Point mutations in a minibinder against a peptidase MA-like protein

The target is a peptidase MA-like domain-containing protein from Thermotogaceae.

Target sequence: MVSGFLRTRLEELVRICDLLGVEPNFDVLIVECETLSEFYQLTGRAYVIGAVYSKGIIVSQPFEVLRSKGVLEDVLLHELLHHIVSLNFDLPDRMQEGLILYLTGAKPQKLSGRHKEYLLWFMREVSYEEIPLVVDRYRRRSDIESR

Starting binder sequence: MKIEFSEKQEKLFDPLRELIREKGADVNNRAYWLSIRLEYDEEEDEFVLVVEIEEYTLTAEEILN

Here is the predicted structure of the unmutated complex.
Amino acid sequence: MVSGFLRTRLEELVRICDLLGVEPNFDVLIVECETLSEFYQLTGRAYVIGAVYSKGIIVSQPFEVLRSKGVLEDVLLHELLHHIVSLNFDLPDRMQEGLILYLTGAKPQKLSGRHKEYLLWFMREVSYEEIPLVVDRYRRRSDIESR
Amino acid sequence: MKIEFSEKQEKLFDPLRELIREKGADVNNRAYWLSIRLEYDEEEDEFVLVVEIEEYTLTAEEILN
Repeated sequence: MVSGFLRTRLEELVRICDLLGVEPNFDVLIVECETLSEFYQLTGRAYVIGAVYSKGIIVSQPFEVLRSKGVLEDVLLHELLHHIVSLNFDLPDRMQEGLILYLTGAKPQKLSGRHKEYLLWFMREVSYEEIPLVVDRYRRRSDIESR
Repeated sequence: MKIEFSEKQEKLFDPLRELIREKGADVNNRAYWLSIRLEYDEEEDEFVLVVEIEEYTLTAEEILN
């Protein structure tokens, strides 16, 4: 299941890394909850949220549930991008979420709440061609150990 | 660049241990340790993406101990 995701989305992940001027070098733990109830127990998140990222781990709803909703690959790519961006940049939260939603092709009409707000804000403020320059302002330096 | 599964596994489990301890025991999870590296292949004079996945079945007892 995870290997199938990687085969189909690795090219997109590499293209995004190239755009951001970062190498796709990372380790991450992906935790698949056995049930929706376990997902809620571990994350406290409503079931509209397919996965969450924090401190190098991704906690996900059961992959079968996400696949039946047709969102598995998008959800996992989104959280992997949070990991990659967090490793390389110190972006404001609004910018990080909006950037990732934009780069993964999220549609504003299918979003609600803060995600819709952040994507629309990002789309108004940043053109695709400006992305490398805009994110570079927040790039972590190799001689900086933390944010 | 070397591939070291055990070192990276140890570092990545701490946040999971914290979550399980906070929310209570007795959950079952499948975990996937994903490692991606961009490496230079000197023989082919090109960069290649090295992808490794290790799968675990985890219980709260195994994670906390």

Nothing here has been tested at the bench; all structures and all effects on binding are a model's predictions.

The first mutant, L38T, ranks about level with the starting design, which remains the parent. Leu38, in the binder's first strand, rests against target Glu23 and Pro24 and hydrogen bonds through its backbone to target Asn25. Threonine keeps that bond and adds another to Asn25, but gives up the packing, while binder Ala31 loses touch with target Leu29. The polar gain may roughly offset the nonpolar losses.

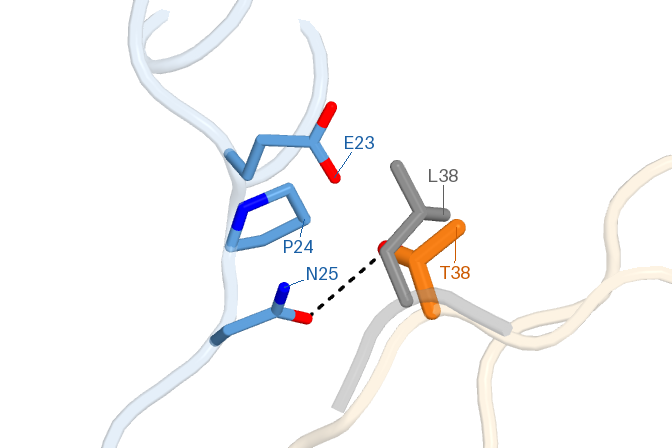
L38T, with the old side chain in gray, the new one in orange, and target Glu23, Pro24 and Asn25 in blue. In every panel, a dashed line is a polar contact in that particular model; only those that persist from model to model count as bonds in the text.

N28S also leaves the ranking essentially unchanged and is not kept. Asn28, early in the binder's first strand, only grazes target Glu34 and Glu38, and serine does the same. The contact between binder Ala31 and target Leu29 again disappears. Exchanging small polar side chains at such a lightly engaged position seems to matter little.

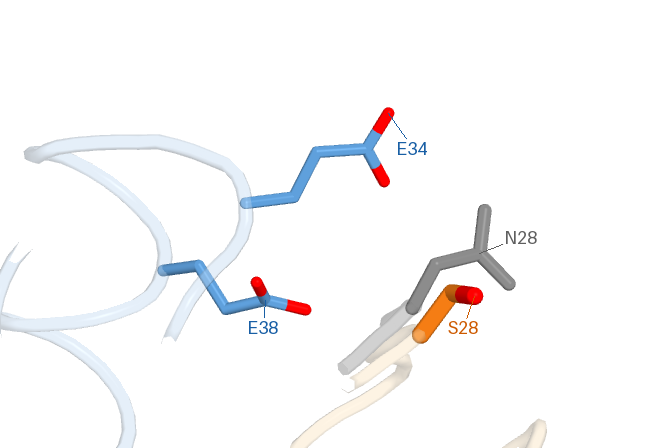
N28S beside target Glu34 and Glu38.

The mutant E18W is neither superior nor inferior by the score, so the parent stands. Glu18, on the binder's first helix, brushes target Lys55, whereas tryptophan finds no lasting partner. Elsewhere the helix loses some packing, while binder Asn29 gains a hydrogen bond to target Glu38 and binder Trp33 meets target Val28 and Leu29. A large ring presumably offers little unless it has a surface to lie against.

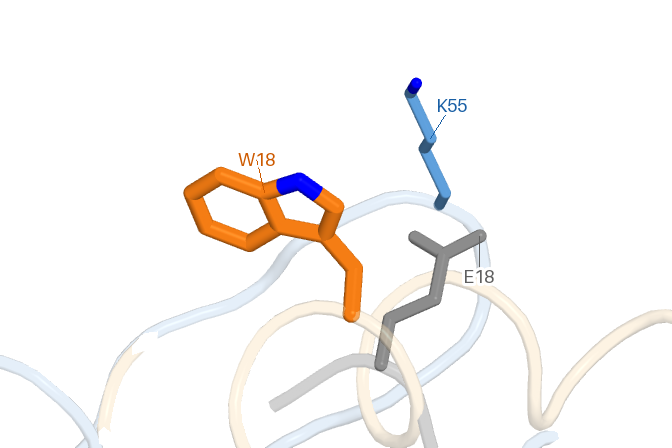
E18W near target Lys55.

With P15D, the design ranks about the same, and the mutation is dropped. Pro15 of the binder's first helix lies against target Lys55 and Ile57. Aspartate only skims Ile57 and forms no salt bridge with the lysine, despite their opposite charges. Other contacts shift in both directions, including a new one between binder Leu12 and target Gly56, and these changes may cancel out.

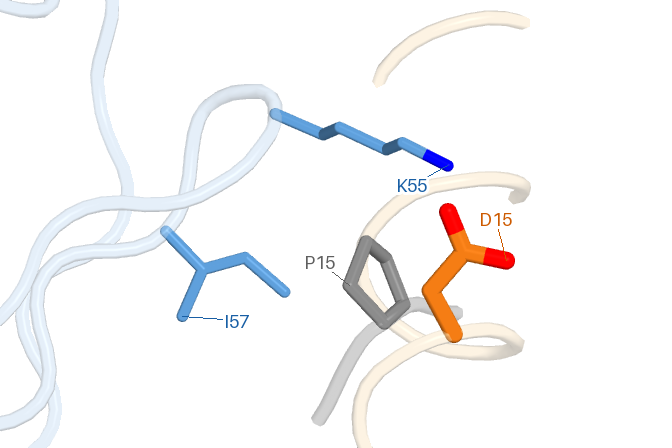
P15D with target Lys55 and Ile57.

K23R ranks better and becomes the parent. Lys23, in the binder's first helix, leans on target Leu42. Arginine preserves this contact and also hydrogen bonds to the backbone of target Tyr40 and Gln41, while binder Val27 comes against Gln41. Backbone carbonyls near the end of a helix, as here, are natural partners for arginine's broad guanidinium group. These bonds may contribute in this parent, although the comparison does not establish them as the cause.

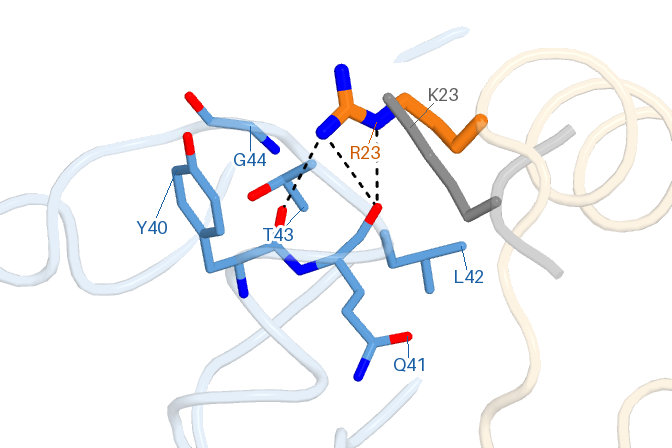
K23R beside the target segment from Tyr40 to Gly44.

The mutation W33F is superior by the score and is carried forward. In the parent, Trp33 of the binder's first strand lies against target Asp27 and hydrogen bonds to it. Phenylalanine, which has no hydrogen bond donor on its ring, contacts target Leu29 instead. Binder Leu12 also picks up target Val28, though binder Leu34 loses target Leu80. A reasonable inference is that pairing a nonpolar ring with leucine is worth more here than bonding to aspartate.

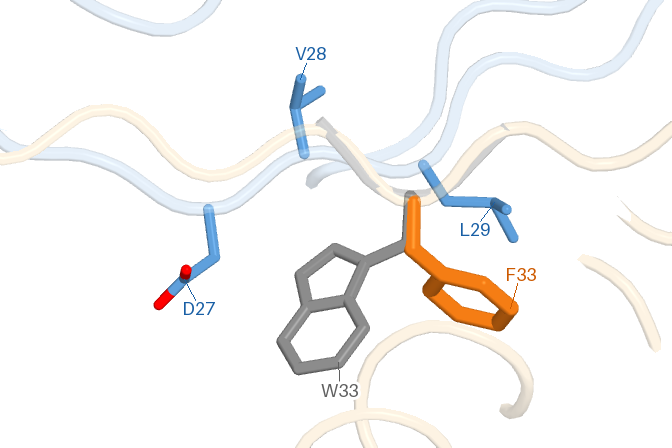
W33F with target Asp27, Val28 and Leu29.

The reversion R23K ranks worse, so arginine stays. Lysine at this binder position still reaches target Leu42, but the hydrogen bonds to the backbone of target Tyr40 and Gln41 are gone. The predicted preference for arginine over lysine thus holds with either tryptophan or phenylalanine at binder position 33. Since both side chains are positive, charge alone cannot account for it.

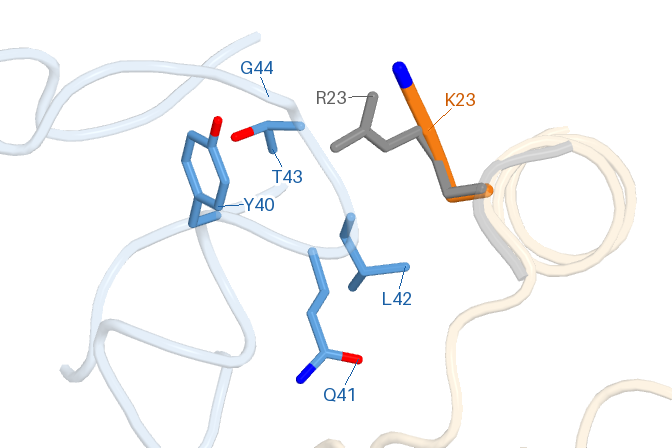
R23K near target Tyr40, Gln41 and Leu42.

S35D makes no appreciable difference to the ranking and is set aside. Ser35, in the binder's first strand, hydrogen bonds to target Asp27. Aspartate puts a like charge beside that residue, and binder Arg37 loses both its salt bridge to Asp27 and its bond to the backbone of target Phe26. However, binder Glu22 gains a salt bridge to target Lys55, and binder Asn28 pairs with the backbone of target Glu34. These gains may mask a local penalty.

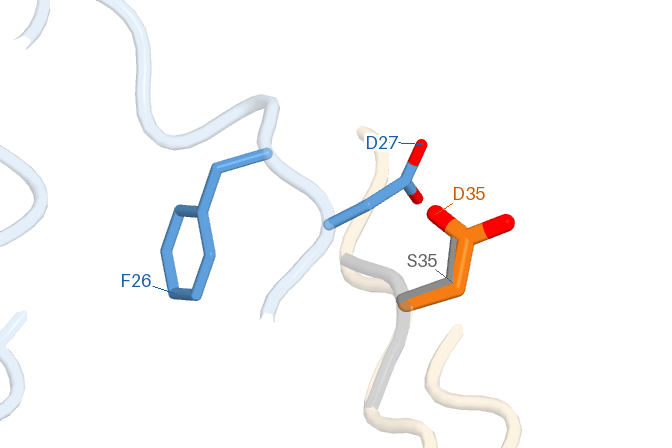
S35D beside target Phe26 and Asp27.

By the score, V51W is on a par with the parent, which keeps its valine. Val51 sits in the binder's second strand, just within reach of target Leu6 and Leu10. Tryptophan settles against both leucines and against Arg7 of the same target helix. The added contact brings no evident benefit, and the contacts alone do not show why.

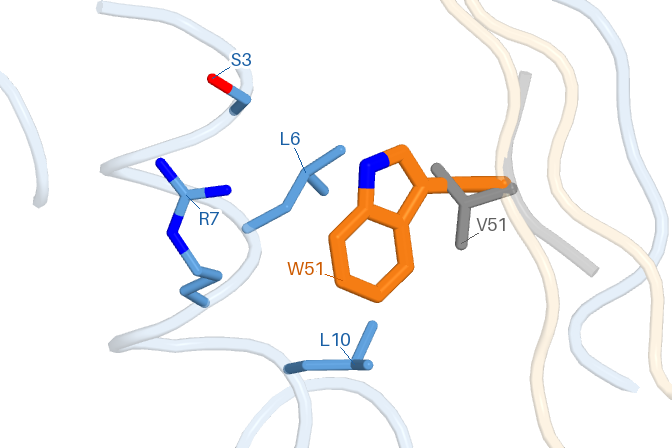
V51W with target Ser3, Leu6, Arg7 and Leu10.

L34K ranks far worse and is rejected. Leu34, in the middle of the binder's first strand, pairs its backbone with target Val28 and tucks its side chain against target Leu6 and Val28. The mutant cannot be placed reliably on the target, so its contacts are unknown. The likely difficulty is that lysine would carry a charge into a nonpolar site, giving up water with no partner to compensate.

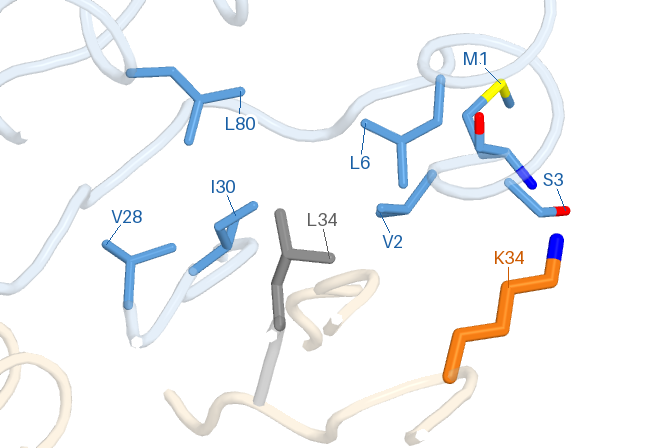
L34K laid onto the parent's pose, among target residues including Leu6, Val28, Ile30 and Leu80.

The mutant Y32D is greatly inferior by the score and is likewise discarded. Tyr32, on the same face of the binder strand as Leu34, covers target Val2, Ile30 and Phe63. It also pairs with the backbone of Ile30 and hydrogen bonds to target Glu32. With aspartate, the prediction yields no trustworthy arrangement of the complex. A short acidic side chain probably leaves the hydrophobic patch uncovered, and Glu32 may repel it as well.

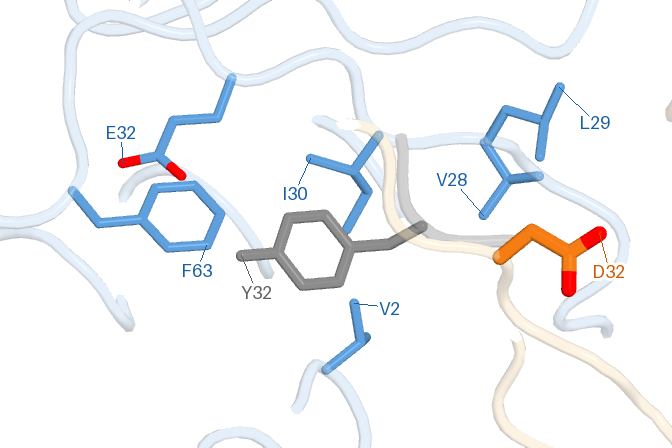
Y32D among target residues including Val2, Ile30, Glu32 and Phe63.

K8P ranks worse than the parent and is not retained. Lys8, in the binder's first helix, lies along target Asp27 and forms a salt bridge with it, whereas proline makes no persistent contact. Binder Phe33 also shifts from target Leu29 to Asp27, and binder Ala25 loses target Leu42. Removal of the charge pair is a plausible cause, though proline lacks a backbone amide hydrogen and may also disturb the helix.

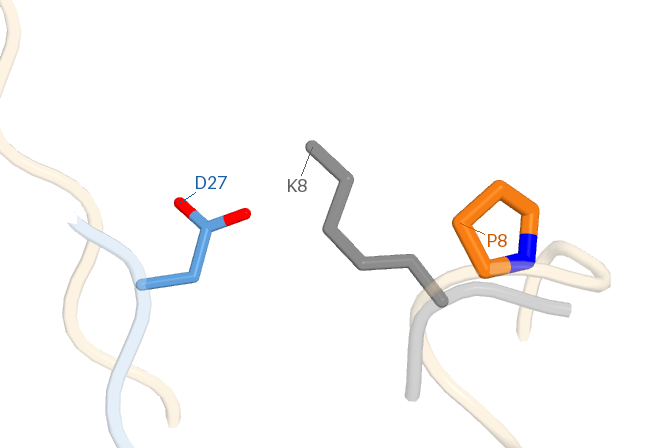
K8P near target Asp27.

F33Y is inferior by the score, and phenylalanine remains. With the added hydroxyl, the binder's ring leaves target Leu29 to lie against target Asp27 and hydrogen bond to it, much as tryptophan does. Both rings that can donate a hydrogen bond therefore engage the aspartate, and both rank below phenylalanine. This supports the inference that the nonpolar contact is the more useful one at this position.

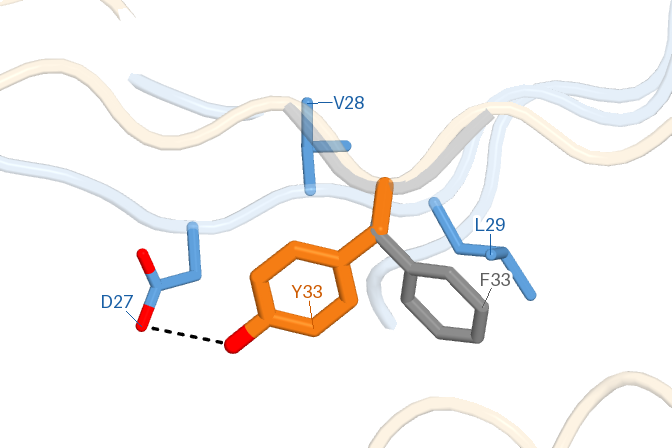
F33Y with target Asp27, Val28 and Leu29.

For I36F the ranking holds about steady, and the parent is unchanged. Ile36, in the binder's first strand, touches target Phe26 and pairs with its backbone. Phenylalanine maintains these interactions and extends to target Leu6, Leu10 and Leu13. Nearby, binder Val51 gains contact with Leu10, while binder Ile53 loses target Val2. The site appears to have room for a larger hydrophobic group without rewarding it.

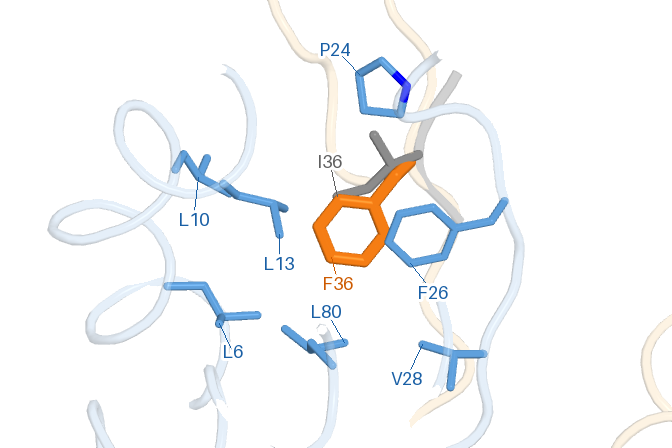
I36F among target residues including Leu6, Leu10, Leu13 and Phe26.

N29V ranks better and is adopted as the parent. At this position in the binder's first strand, both asparagine and valine contact target Val31. The new interactions arise next door: binder Asn28 lies against target Glu34 and pairs with its backbone, and the backbone of binder Asp26 bonds to target Gln41. Valine is a better chemical match for Val31, and its branched side chain favors strand geometry, which may steady the neighboring residues.

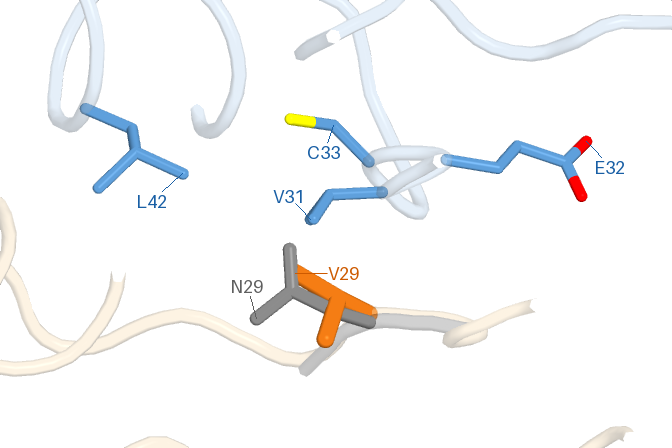
N29V with target Val31, Glu32, Cys33 and Leu42.

The mutation R30H is comparable to the parent by the score and is not taken up. Arg30, in the binder's first strand, holds target Glu32 through a hydrogen bond between their backbones. Histidine preserves that bond and adds some packing against Glu32. Because the shared interaction belongs to the main chain, the choice of side chain may matter relatively little.

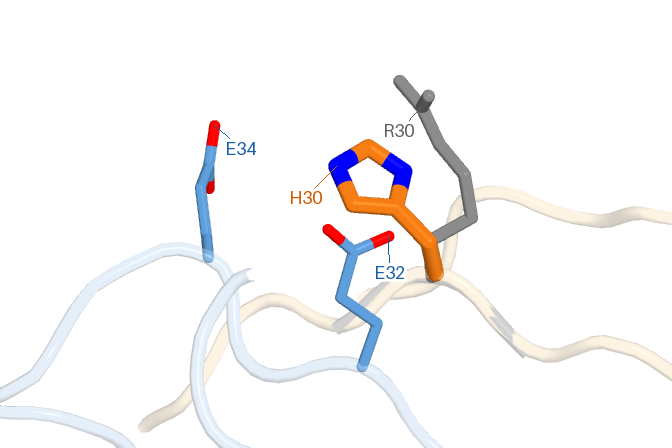
R30H beside target Glu32 and Glu34.

R23Q ranks about the same as the parent, which retains arginine. Glutamine on the binder helix keeps the contact with target Leu42 but lacks the bonds to the backbone of target Tyr40 and Gln41. Lysine lacks them too and ranks worse, so those bonds cannot fully explain the preferences here. Neutral glutamine may suit the site better than lysine, or binder Val29 may now make the bonds dispensable; the contacts do not settle the question.

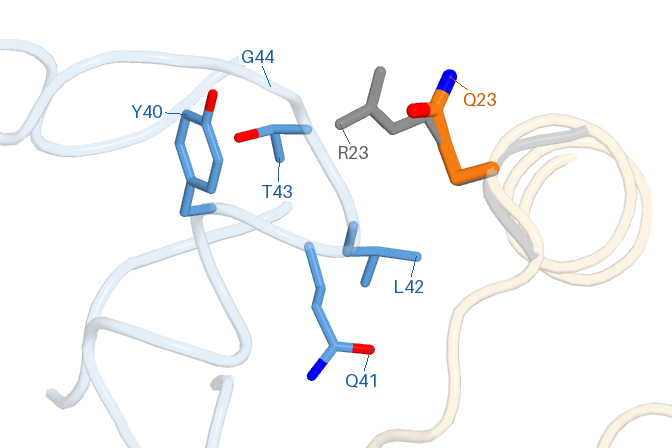
R23Q near target Tyr40, Gln41 and Leu42.

I36L produces no real change in rank, and isoleucine is kept. Leucine retains the binder strand's backbone pairing and side chain contact with target Phe26, while exchanging target Leu6 for target Pro24. Binder Leu49 also loses touch with target Val14. Together with the phenylalanine result, this suggests that position 36 accepts hydrophobic side chains of several shapes.

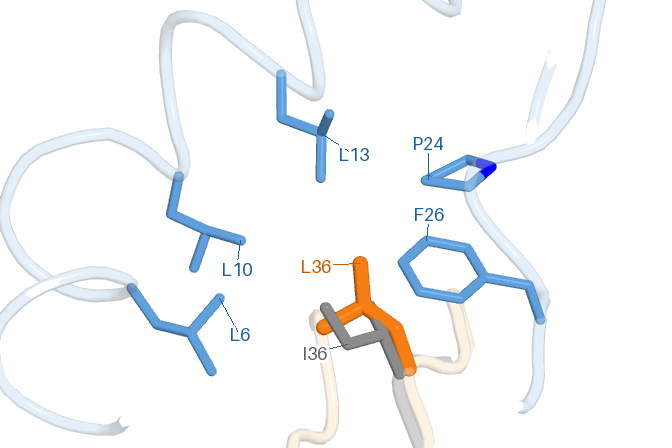
I36L among target residues including Leu6, Pro24 and Phe26.

The mutant F13L is superior by the score and becomes the parent. Phe13, in the binder's first helix, rests on target Leu29, which the smaller leucine scarcely reaches. A reduced contact does not explain the improvement. Leucine generally favors helices more than phenylalanine does and might fit better within the binder itself, but this is conjecture.

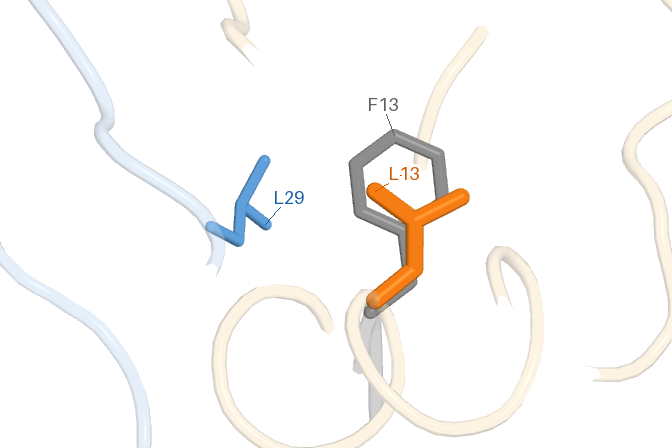
F13L beside target Leu29.

The best design overall is F13L+K23R+N29V+W33F. It ranks far better than the starting binder, and its interface is predicted with confidence.

Final binder sequence: MKIEFSEKQEKLLDPLRELIRERGADVNVRAYFLSIRLEYDEEEDEFVLVVEIEEYTLTAEEILN

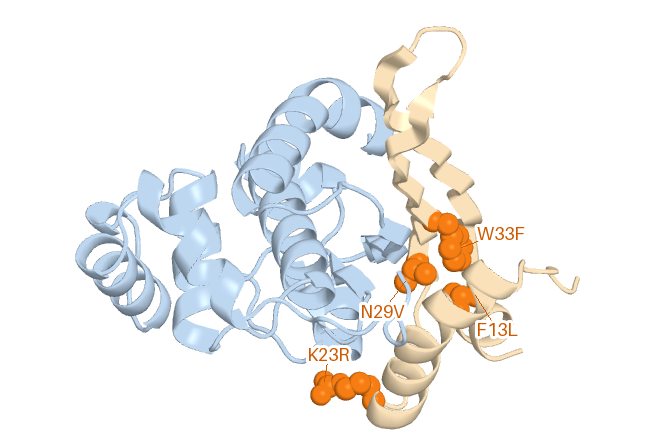
The final complex, with the target in pale blue, the binder in pale orange, and the side chains that differ from the start as orange spheres.

Against this target, the predictions favor a binder strand that pairs with the target's backbone from Phe26 to Glu34, using binder positions 28, 30, 32, 34 and 36. The most sensitive side chains tested are binder Tyr32 and Leu34, which supply an aromatic ring and an aliphatic group to the hydrophobic surface formed by target Val2, Leu6, Val28, Ile30 and Phe63. Position 36 tolerates isoleucine, leucine or phenylalanine. On the strand's other face, nonpolar residues are preferred at two sites: valine at 29 against target Val31, and phenylalanine at 33 against target Leu29.

On the binder helix, the predictions favor lysine over proline at 8, opposite target Asp27, and leucine over phenylalanine at 13. At 23, beside target Leu42, arginine is preferred to lysine, with glutamine comparable in the one background tested. Binder Leu12, Leu16 and Leu19, along with Leu49 and Ile53 of the second strand, provide further nonpolar contact, although none is varied here.

The changes to avoid are, above all, charged replacements such as aspartate at 32 or lysine at 34, followed by proline at 8 and hydrogen bonding rings at 33. Extra bulk at 18, 36 or 51 brings no predicted advantage, even where it enlarges the contact with the target.